# Fitting a nanobody to an exposed strand of a Listeria protein

How does a binder hold a surface where oily and polar groups lie side by side? This site on the DUF3116 domain-containing protein from Listeria combines aromatic rings and exposed strand backbone with a border of charged residues. A nanobody must cover the rings while replacing the hydrogen bonds that their polar neighbours would otherwise make with water.

Target sequence: MERPTEAVIYQILSRTEDANATMDHLMYERMSFPGAKSFTKNQLLFAVYWLEENEFVFRSTDGRTTRYFRTTKGNAKLAETERIHLNMTK

Starting nanobody: DVQLVESGGGLVQAGGSLRLSCAASGFTFDKGLMYWGRQAPGKGREWVSGIYLSTGVTAYASSVKGRFTISRDNAKNTLYLQMNNLKPEDTALYYCVKVKGGRGVAGLDDDAAGYWGQGTQVTVSS

The predicted pose of the binder on its target:
Amino acid sequence: MERPTEAVIYQILSRTEDANATMDHLMYERMSFPGAKSFTKNQLLFAVYWLEENEFVFRSTDGRTTRYFRTTKGNAKLAETERIHLNMTK
Amino acid sequence: DVQLVESGGGLVQAGGSLRLSCAASGFTFDKGLMYWGRQAPGKGREWVSGIYLSTGVTAYASSVKGRFTISRDNAKNTLYLQMNNLKPEDTALYYCVKVKGGRGVAGLDDDAAGYWGQGTQVTVSS
Repeated sequence: MERPTEAVIYQILSRTEDANATMDHLMYERMSFPGAKSFTKNQLLFAVYWLEENEFVFRSTDGRTTRYFRTTKGNAKLAETERIHLNMTK
Repeated sequence: DVQLVESGGGLVQAGGSLRLSCAASGFTFDKGLMYWGRQAPGKGREWVSGIYLSTGVTAYASSVKGRFTISRDNAKNTLYLQMNNLKPEDTALYYCVKVKGGRGVAGLDDDAAGYWGQGTQVTVSS
């Protein structure tokens, strides 16, 4: 599958500040992502999977709840995507 | 057989330091994820810090960032947690986890079935 857009990367990474970034929360929040009319649950799962594969987030699960933590590599990526995001909104 | 044995816990004054070790056997440190968790009396489990074994990429819970450092020694199959500036709220049973299986794949999200140590007690007195 193709990598997620920089906008989607920014939206996910910006929400992974603390241990409270759960899959359920991201599933709900996806409704407000840019282009959200067509952004499906499967597209979100793929985007999170891609972020995890590239070690931008660390997945942890404790029984029933999966949480995502931004890594040091993810922090750098967030800064990069934030710059791109600001340029896209000007 | 995978085994994880934590050590290095104990009683320490607030402001002090401890270094926890997690000795692993039954697998080599060449890929996958490991993390430290903790459980305070009467509270749920809290994820503390994690590391990607192959790359050394780390992550920290905000409550410990800047005070705790996760590391590993692949030659010794040992995971470490250096804990500095300890506070009474850090009091907990600390345990290491080796995440089992693939990540984020095909709805098989079986991280709760990872390999777990028995834990080592850290008690921080004021």

Every structure and effect described here comes from a computed prediction of the interface, not from measurement. Numbering is sequential along each chain rather than by an antibody scheme, and residues belong to the binder unless marked as the target's.

At the start, Leu33, Tyr35, Trp47, Tyr52 and Ala59 gather around target Phe58. The CDR2 loop also reaches target Glu55 and Thr72, while CDR3 meets target Thr61. Each mutant is built on the current lead, the best design so far.

## Around the target's central strand

Engineered into the starting design, the Gly107→Arg mutation tightens predicted binding. The CDR3 glycine has no stable partner, whereas arginine rests against target Thr61. Val105 and Ala106 also settle against target Arg59 and Phe58, respectively, and the Thr58 backbone gains a hydrogen bond to target Thr72, although Tyr35 leaves target Phe58. Replacing a flexible glycine may steady the loop. This mutant becomes the current lead.

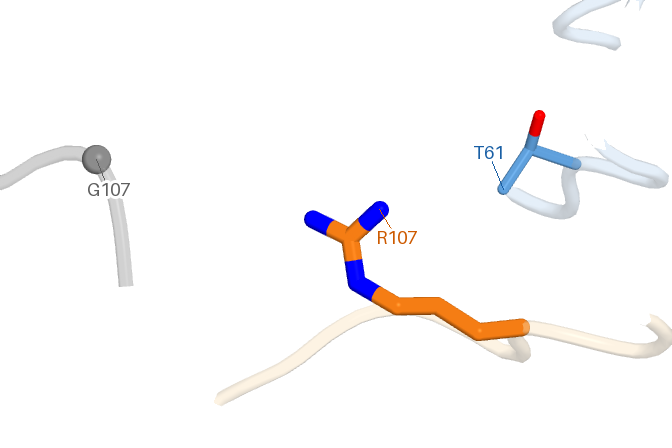
Gly107→Arg beside target Thr61, with the old binder laid onto the new pose; the old side chain is gray, the new one orange and the target blue. These views use one predicted model apiece and draw its polar contacts as dashes; the description keeps to bonds found in a majority of the models.

Swapped into the current lead, Ala59→Gly severely impairs modelled binding. Alanine's methyl group sits against target Thr71, while glycine only grazes that area. The binder shifts, and Val57, Val105 and Ala106 lose packing, suggesting that this small CDR2 side chain helps seat the whole interface.

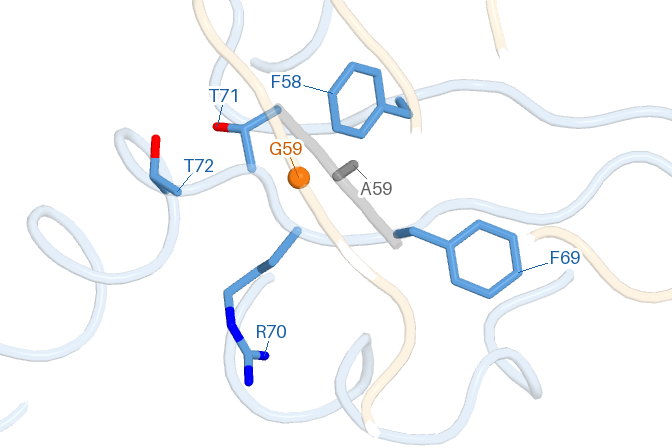
Ala59→Gly among target Phe58, Phe69, Arg70, Thr71 and Thr72.

The affinity of Leu33→Arg + Gly50→Phe + Asp109→Gln is estimated to be far lower than the current lead's. Beforehand, Leu33 and Gly50 lie by target Phe58, and Asp109 touches target Asp62. Afterwards, no reliable complex emerges. Charge or crowding beside the ring could be responsible, but the mutations cannot be separated.

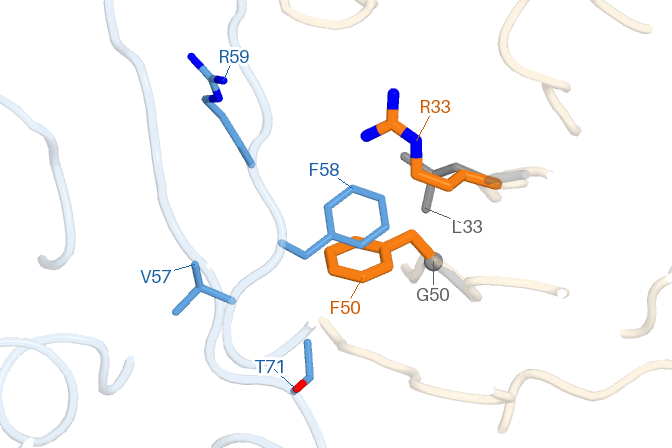
Leu33→Arg + Gly50→Phe, laid onto the earlier pose near target Val57, Phe58, Arg59 and Thr71.

The predicted grip of the Val105→Ile mutant neither tightens nor loosens. Either branched side chain leans on target Arg59, so the extra carbon seems to add little. Tyr52 loses its hydrogen bond to the backbone of target Val57, and the mutation is not kept.

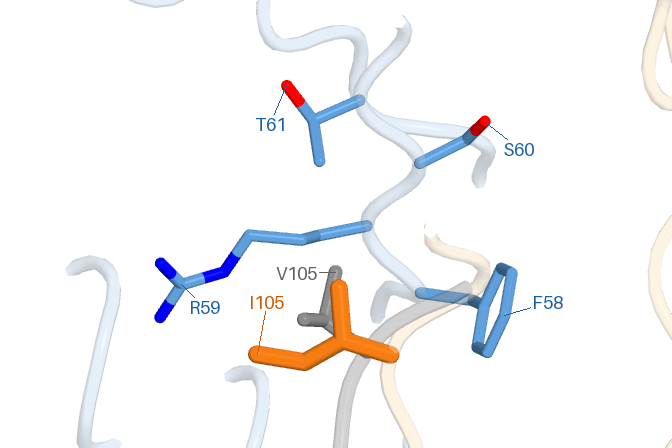
Val105→Ile beside target Phe58, Arg59, Ser60 and Thr61.

With Tyr52→Phe + Ala106→Ile + Arg107→Gly, computed binding drops sharply. The mutant lacks the tyrosine hydroxyl and the arginine that meets target Thr61. It also enlarges residue 106, whose backbone pairs with that of target Arg59 and Thr61. Its placement is too uncertain to show which change matters.

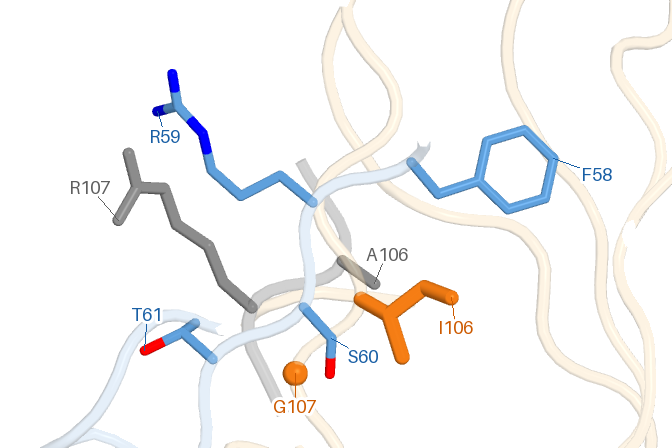
Ala106→Ile + Arg107→Gly along the target strand from Phe58 to Thr61.

## The CDR2 turn and the CDR3 backbone

In the modelled complex, the Ser54→Pro mutant binds much less favorably than the current lead. Ser54 only brushes target Glu55, yet proline leaves the binder without a dependable pose. Proline restricts the backbone and removes its amide hydrogen, so it may distort the CDR2 turn.

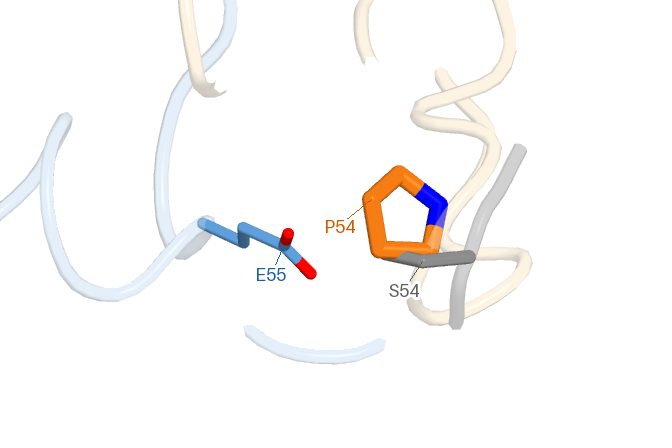
Ser54→Pro, laid onto the earlier pose beside target Glu55.

Introducing Leu33→Glu + Ala59→Val + Val105→Met greatly loosens predicted binding. The original side chains make nonpolar contact with target Phe58, Thr71 and Arg59, respectively, and the mutant cannot be placed with confidence. A carboxylate against an aromatic ring is one plausible cost, and crowding at position 59 is another.

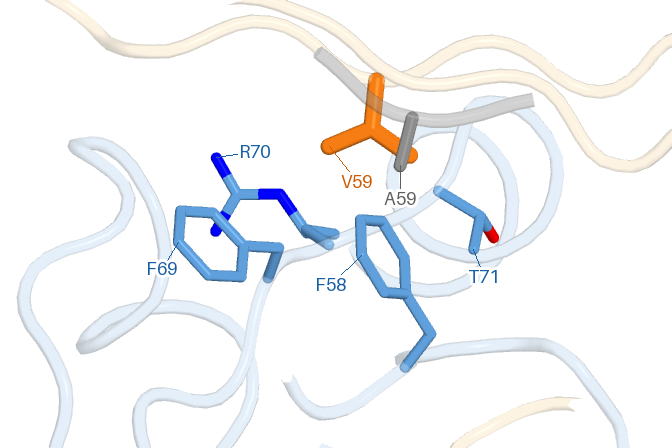
Ala59→Val among target Phe58, Phe69, Arg70 and Thr71.

The Val105→Met + Ala106→Ile + Leu108→Trp combination strongly impairs computed binding. In the current lead, Ala106 and Leu108 hydrogen-bond to the target strand, backbone to backbone. Such pairing needs a close approach, which larger side chains may obstruct, though there is no trustworthy mutant pose to confirm this.

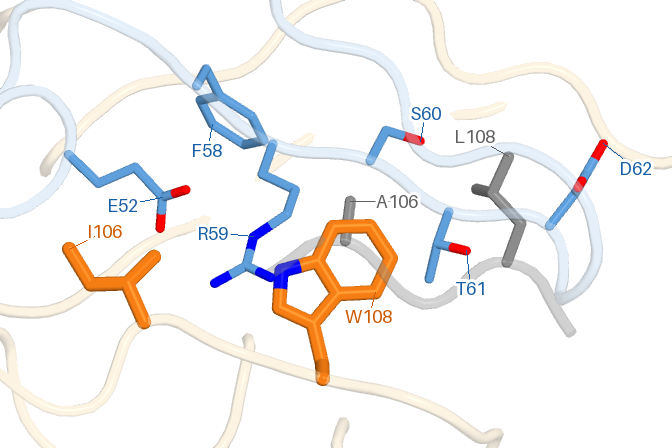
Ala106→Ile + Leu108→Trp, laid onto the earlier pose near target Glu52 and Phe58 through Asp62.

The estimated affinity of Ser54→Gly + Arg103→Gly + Arg107→Gly is lower than the current lead's. The salt bridge from Arg103 to target Glu53 disappears, as does the contact between Arg107 and target Thr61. The binder shifts and gives up the other contacts that arrived with Arg107. Added glycines may also make the loops harder to order.

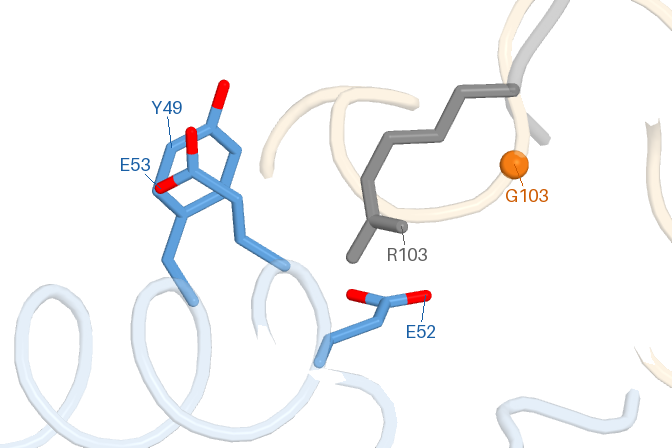
Arg103→Gly near target Tyr49, Glu52 and Glu53.

## CDR2 and the polar rim

The modelled grip of Leu33→Val + Thr58→Gln + Arg107→Thr is about unchanged. Val33 still covers target Phe58, and Gln58 keeps the backbone pairing with target Thr72, an interaction that needs no particular side chain. Thr107 only skims target Thr61, so arginine appears dispensable in this combination. The current lead stays.

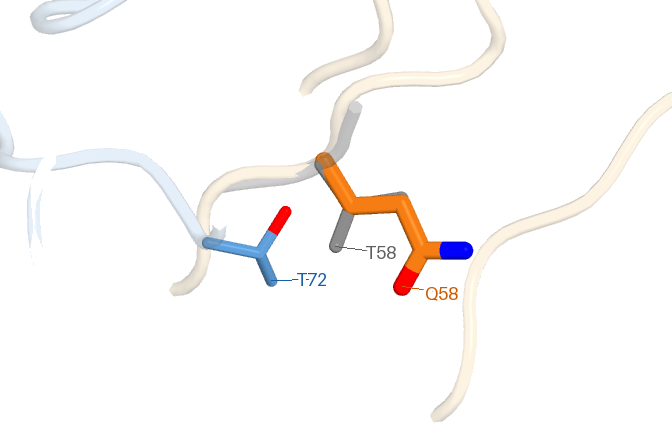
Thr58→Gln beside target Thr72.

With Thr55→Tyr + Leu108→Gln, predicted binding falls steeply. Thr55 normally hydrogen-bonds to target Glu55, and Leu108 pairs with the backbone of target Thr61. Tyrosine may carry its hydroxyl too far out to replace threonine, but no convincing pose forms, and either mutation could be responsible.

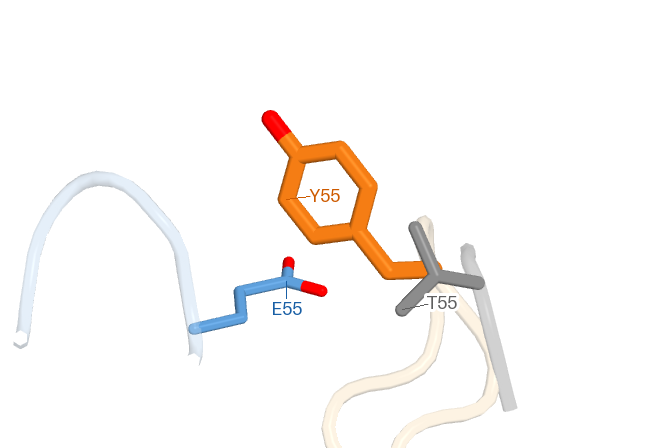
Thr55→Tyr, laid onto the earlier pose beside target Glu55.

In the computed complex, Thr55→Ser + Val57→Ala binds more favorably than the current lead. Ser55 keeps the hydrogen bond to target Glu55, while Ala57 largely withdraws from target Thr71 and Lys73. In exchange, Ser54 now bonds to target Glu55, and Tyr52 nestles against target Val57 and Thr71. Trimming these side chains may let their neighbours fit more closely. Both mutations are carried forward.

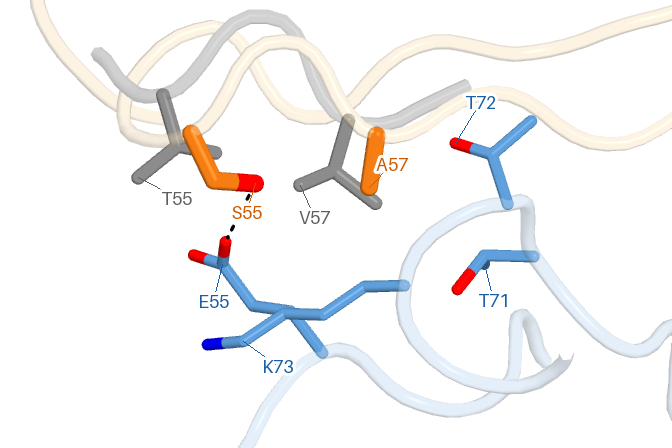
Thr55→Ser + Val57→Ala near target Glu55, Thr71, Thr72 and Lys73.

## CDR3 along the strand edge

Built into this new lead, Val105→Asp + Leu108→Glu loosens predicted binding. Asp105 gains a salt bridge to target Arg59 and a hydrogen bond to target Thr61. Glu108 keeps its backbone pairing but loses leucine's contact with target Asp62, and Arg107 leaves target Thr61. Repulsion from target Asp62, or the cost of stripping water from the new charges, may outweigh the added bonds.

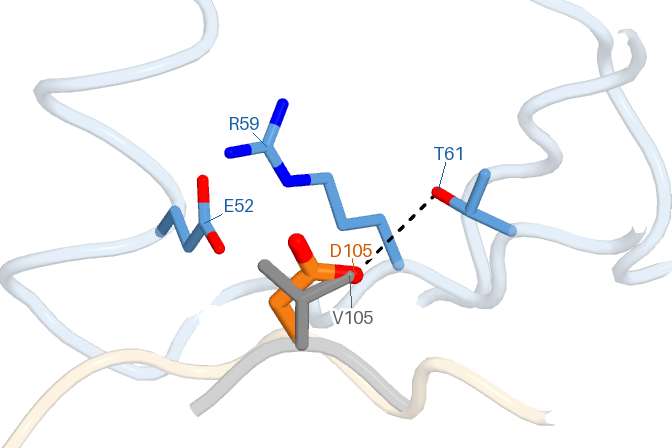
Val105→Asp near target Glu52, Arg59 and Thr61.

On its own, Leu108→Tyr severely impairs modelled binding. Leucine pairs with the backbone of target Thr61 and rests on target Asp62, and tyrosine does neither. Arg107 and Asp109 lose their packing too, suggesting that the ring pries this stretch of CDR3 away.

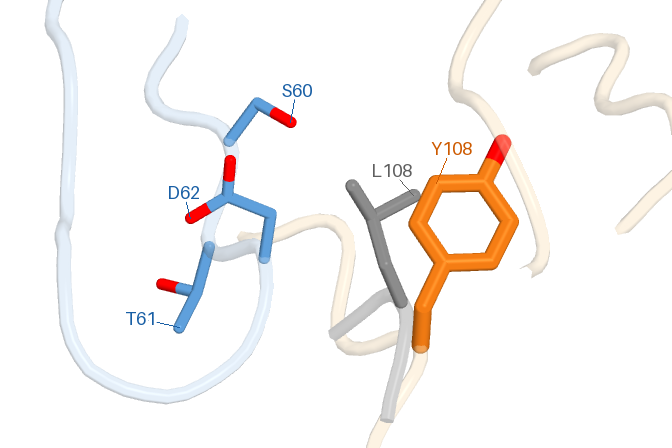
Leu108→Tyr beside target Ser60, Thr61 and Asp62.

The affinity of Val105→Ser + Leu108→Arg is estimated to be far below the current lead's. Arginine might seem a natural partner for target Asp62, but neither new residue holds a lasting contact. Ala106 also loses its backbone bond to target Arg59, and Ala59 parts from target Phe69 and Thr71.

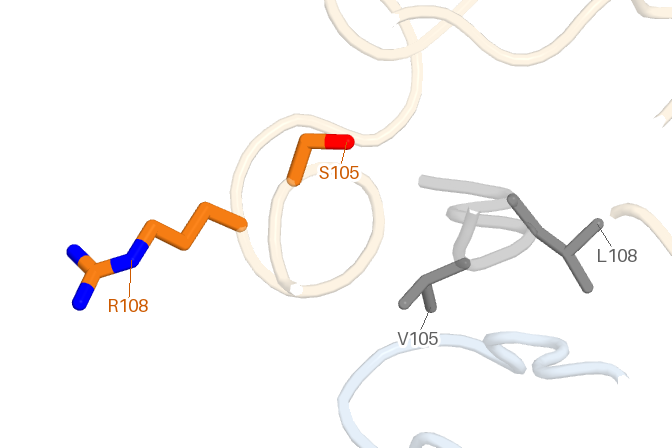
Val105→Ser + Leu108→Arg, with the old binder laid onto the new pose.

## The aromatic patch and its flanks

The predicted grip of Leu33→Ile + Thr58→Leu + Ala106→Ser tightens. Ile33 stays on target Phe58, Leu58 adds packing against target Thr72, and Ser106 adds a backbone-mediated hydrogen bond with target Ser60. Existing backbone pairings survive, so the gain may come from adding contacts without disturbing them. No single mutation can be credited, and all three enter the current lead.

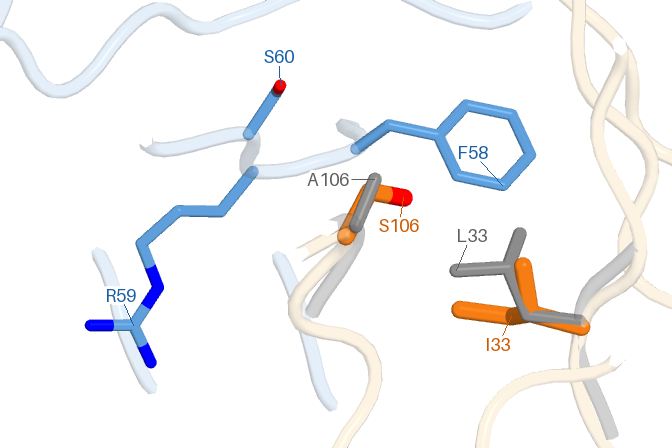
Leu33→Ile + Ala106→Ser beside target Phe58, Arg59 and Ser60.

With Ile33→Leu + Ala57→Ser + Ser106→Ile, computed binding goes down. Ser57 forms hydrogen bonds with target Thr71, Thr72 and Lys73, and Ile106 keeps the strand pairing. However, residue 106 loses its hydrogen bond to target Ser60, Trp47 leaves that same serine, and Ala59 leaves target Phe69 and Thr71. The new polar bonds apparently do not repay these losses.

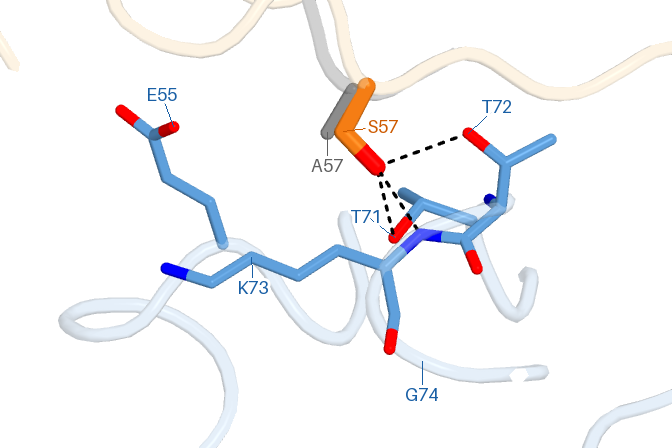
Ala57→Ser near target Glu55 and Thr71 through Gly74.

In the modelled complex, Ile51→Leu + Leu108→Phe binds less favorably than the current lead. Residue 51 hardly reaches target Phe58 in either form, while Phe108 loses the backbone bond to target Thr61. The resemblance to Tyr108 makes the ring the likelier cause.

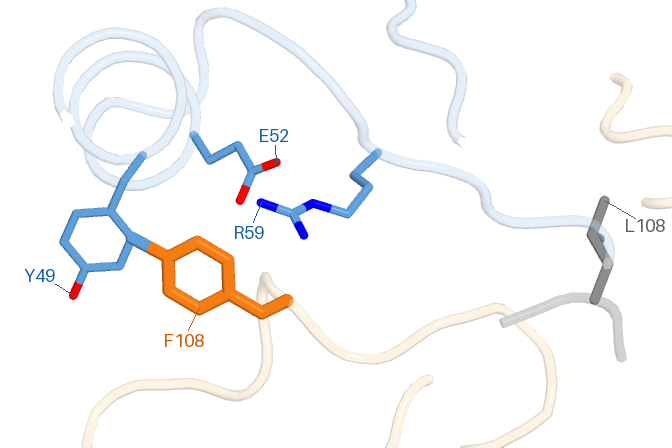
Leu108→Phe near target Tyr49, Glu52 and Arg59, with the old binder laid onto the new pose.

Engineered into the current lead, Ile33→Phe loosens predicted binding. This CDR1 position still touches target Phe58, but Ala59 loses target Phe69 and Thr71. Aromatic rings often pair well, yet here the larger side chain may lift the neighbouring surface away.

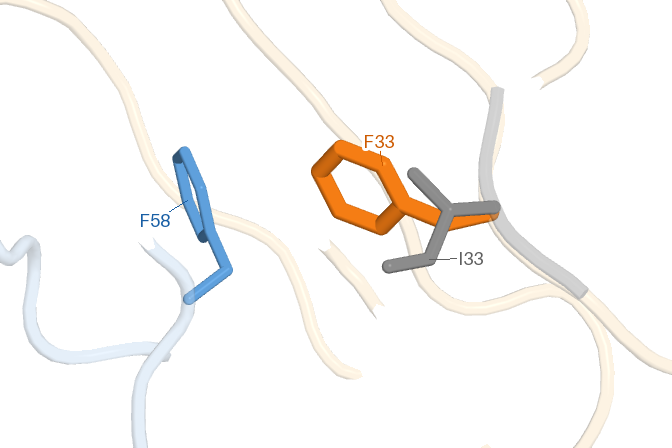
Ile33→Phe against target Phe58.

## The whole interface

The best design overall carries Leu33→Ile + Thr55→Ser + Val57→Ala + Thr58→Leu + Ala106→Ser + Gly107→Arg. Its interface is modelled with confidence, and it is predicted to bind far better than the starting nanobody.

Final sequence: DVQLVESGGGLVQAGGSLRLSCAASGFTFDKGIMYWGRQAPGKGREWVSGIYLSSGALAYASSVKGRFTISRDNAKNTLYLQMNNLKPEDTALYYCVKVKGGRGVSRLDDDAAGYWGQGTQVTVSS

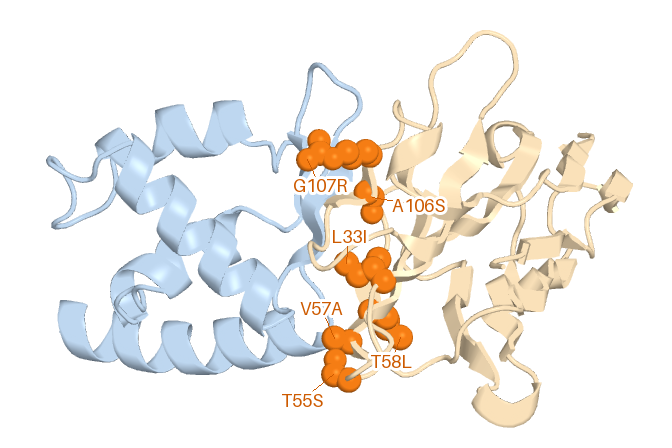
The final complex, with the target pale blue, the binder pale orange and side chains that differ from the start as orange spheres.

The predictions favor a binder that surrounds target Phe58 with an aliphatic residue at 33, the rings of Trp47 and Tyr52, and the methyl of Ala59. In CDR2, they favor small hydroxyl side chains at 54 and 55 facing target Glu55, together with alanine at 57 and a leucine at 58 whose backbone pairs with target Thr72.

In CDR3, they favor backbone pairing from positions 106 and 108 to target Arg59 and Thr61. This goes with valine or isoleucine at 105, a small residue at 106, arginine rather than glycine at 107, and leucine at 108.

The clearest things to avoid are proline at 54, glycine at 59, and aromatic rings at 33 or 108. Charges at 33 or 108 also fare poorly, though they appear only alongside other mutations. Above all, the predictions favor new contacts that leave the central packing and backbone pairing intact.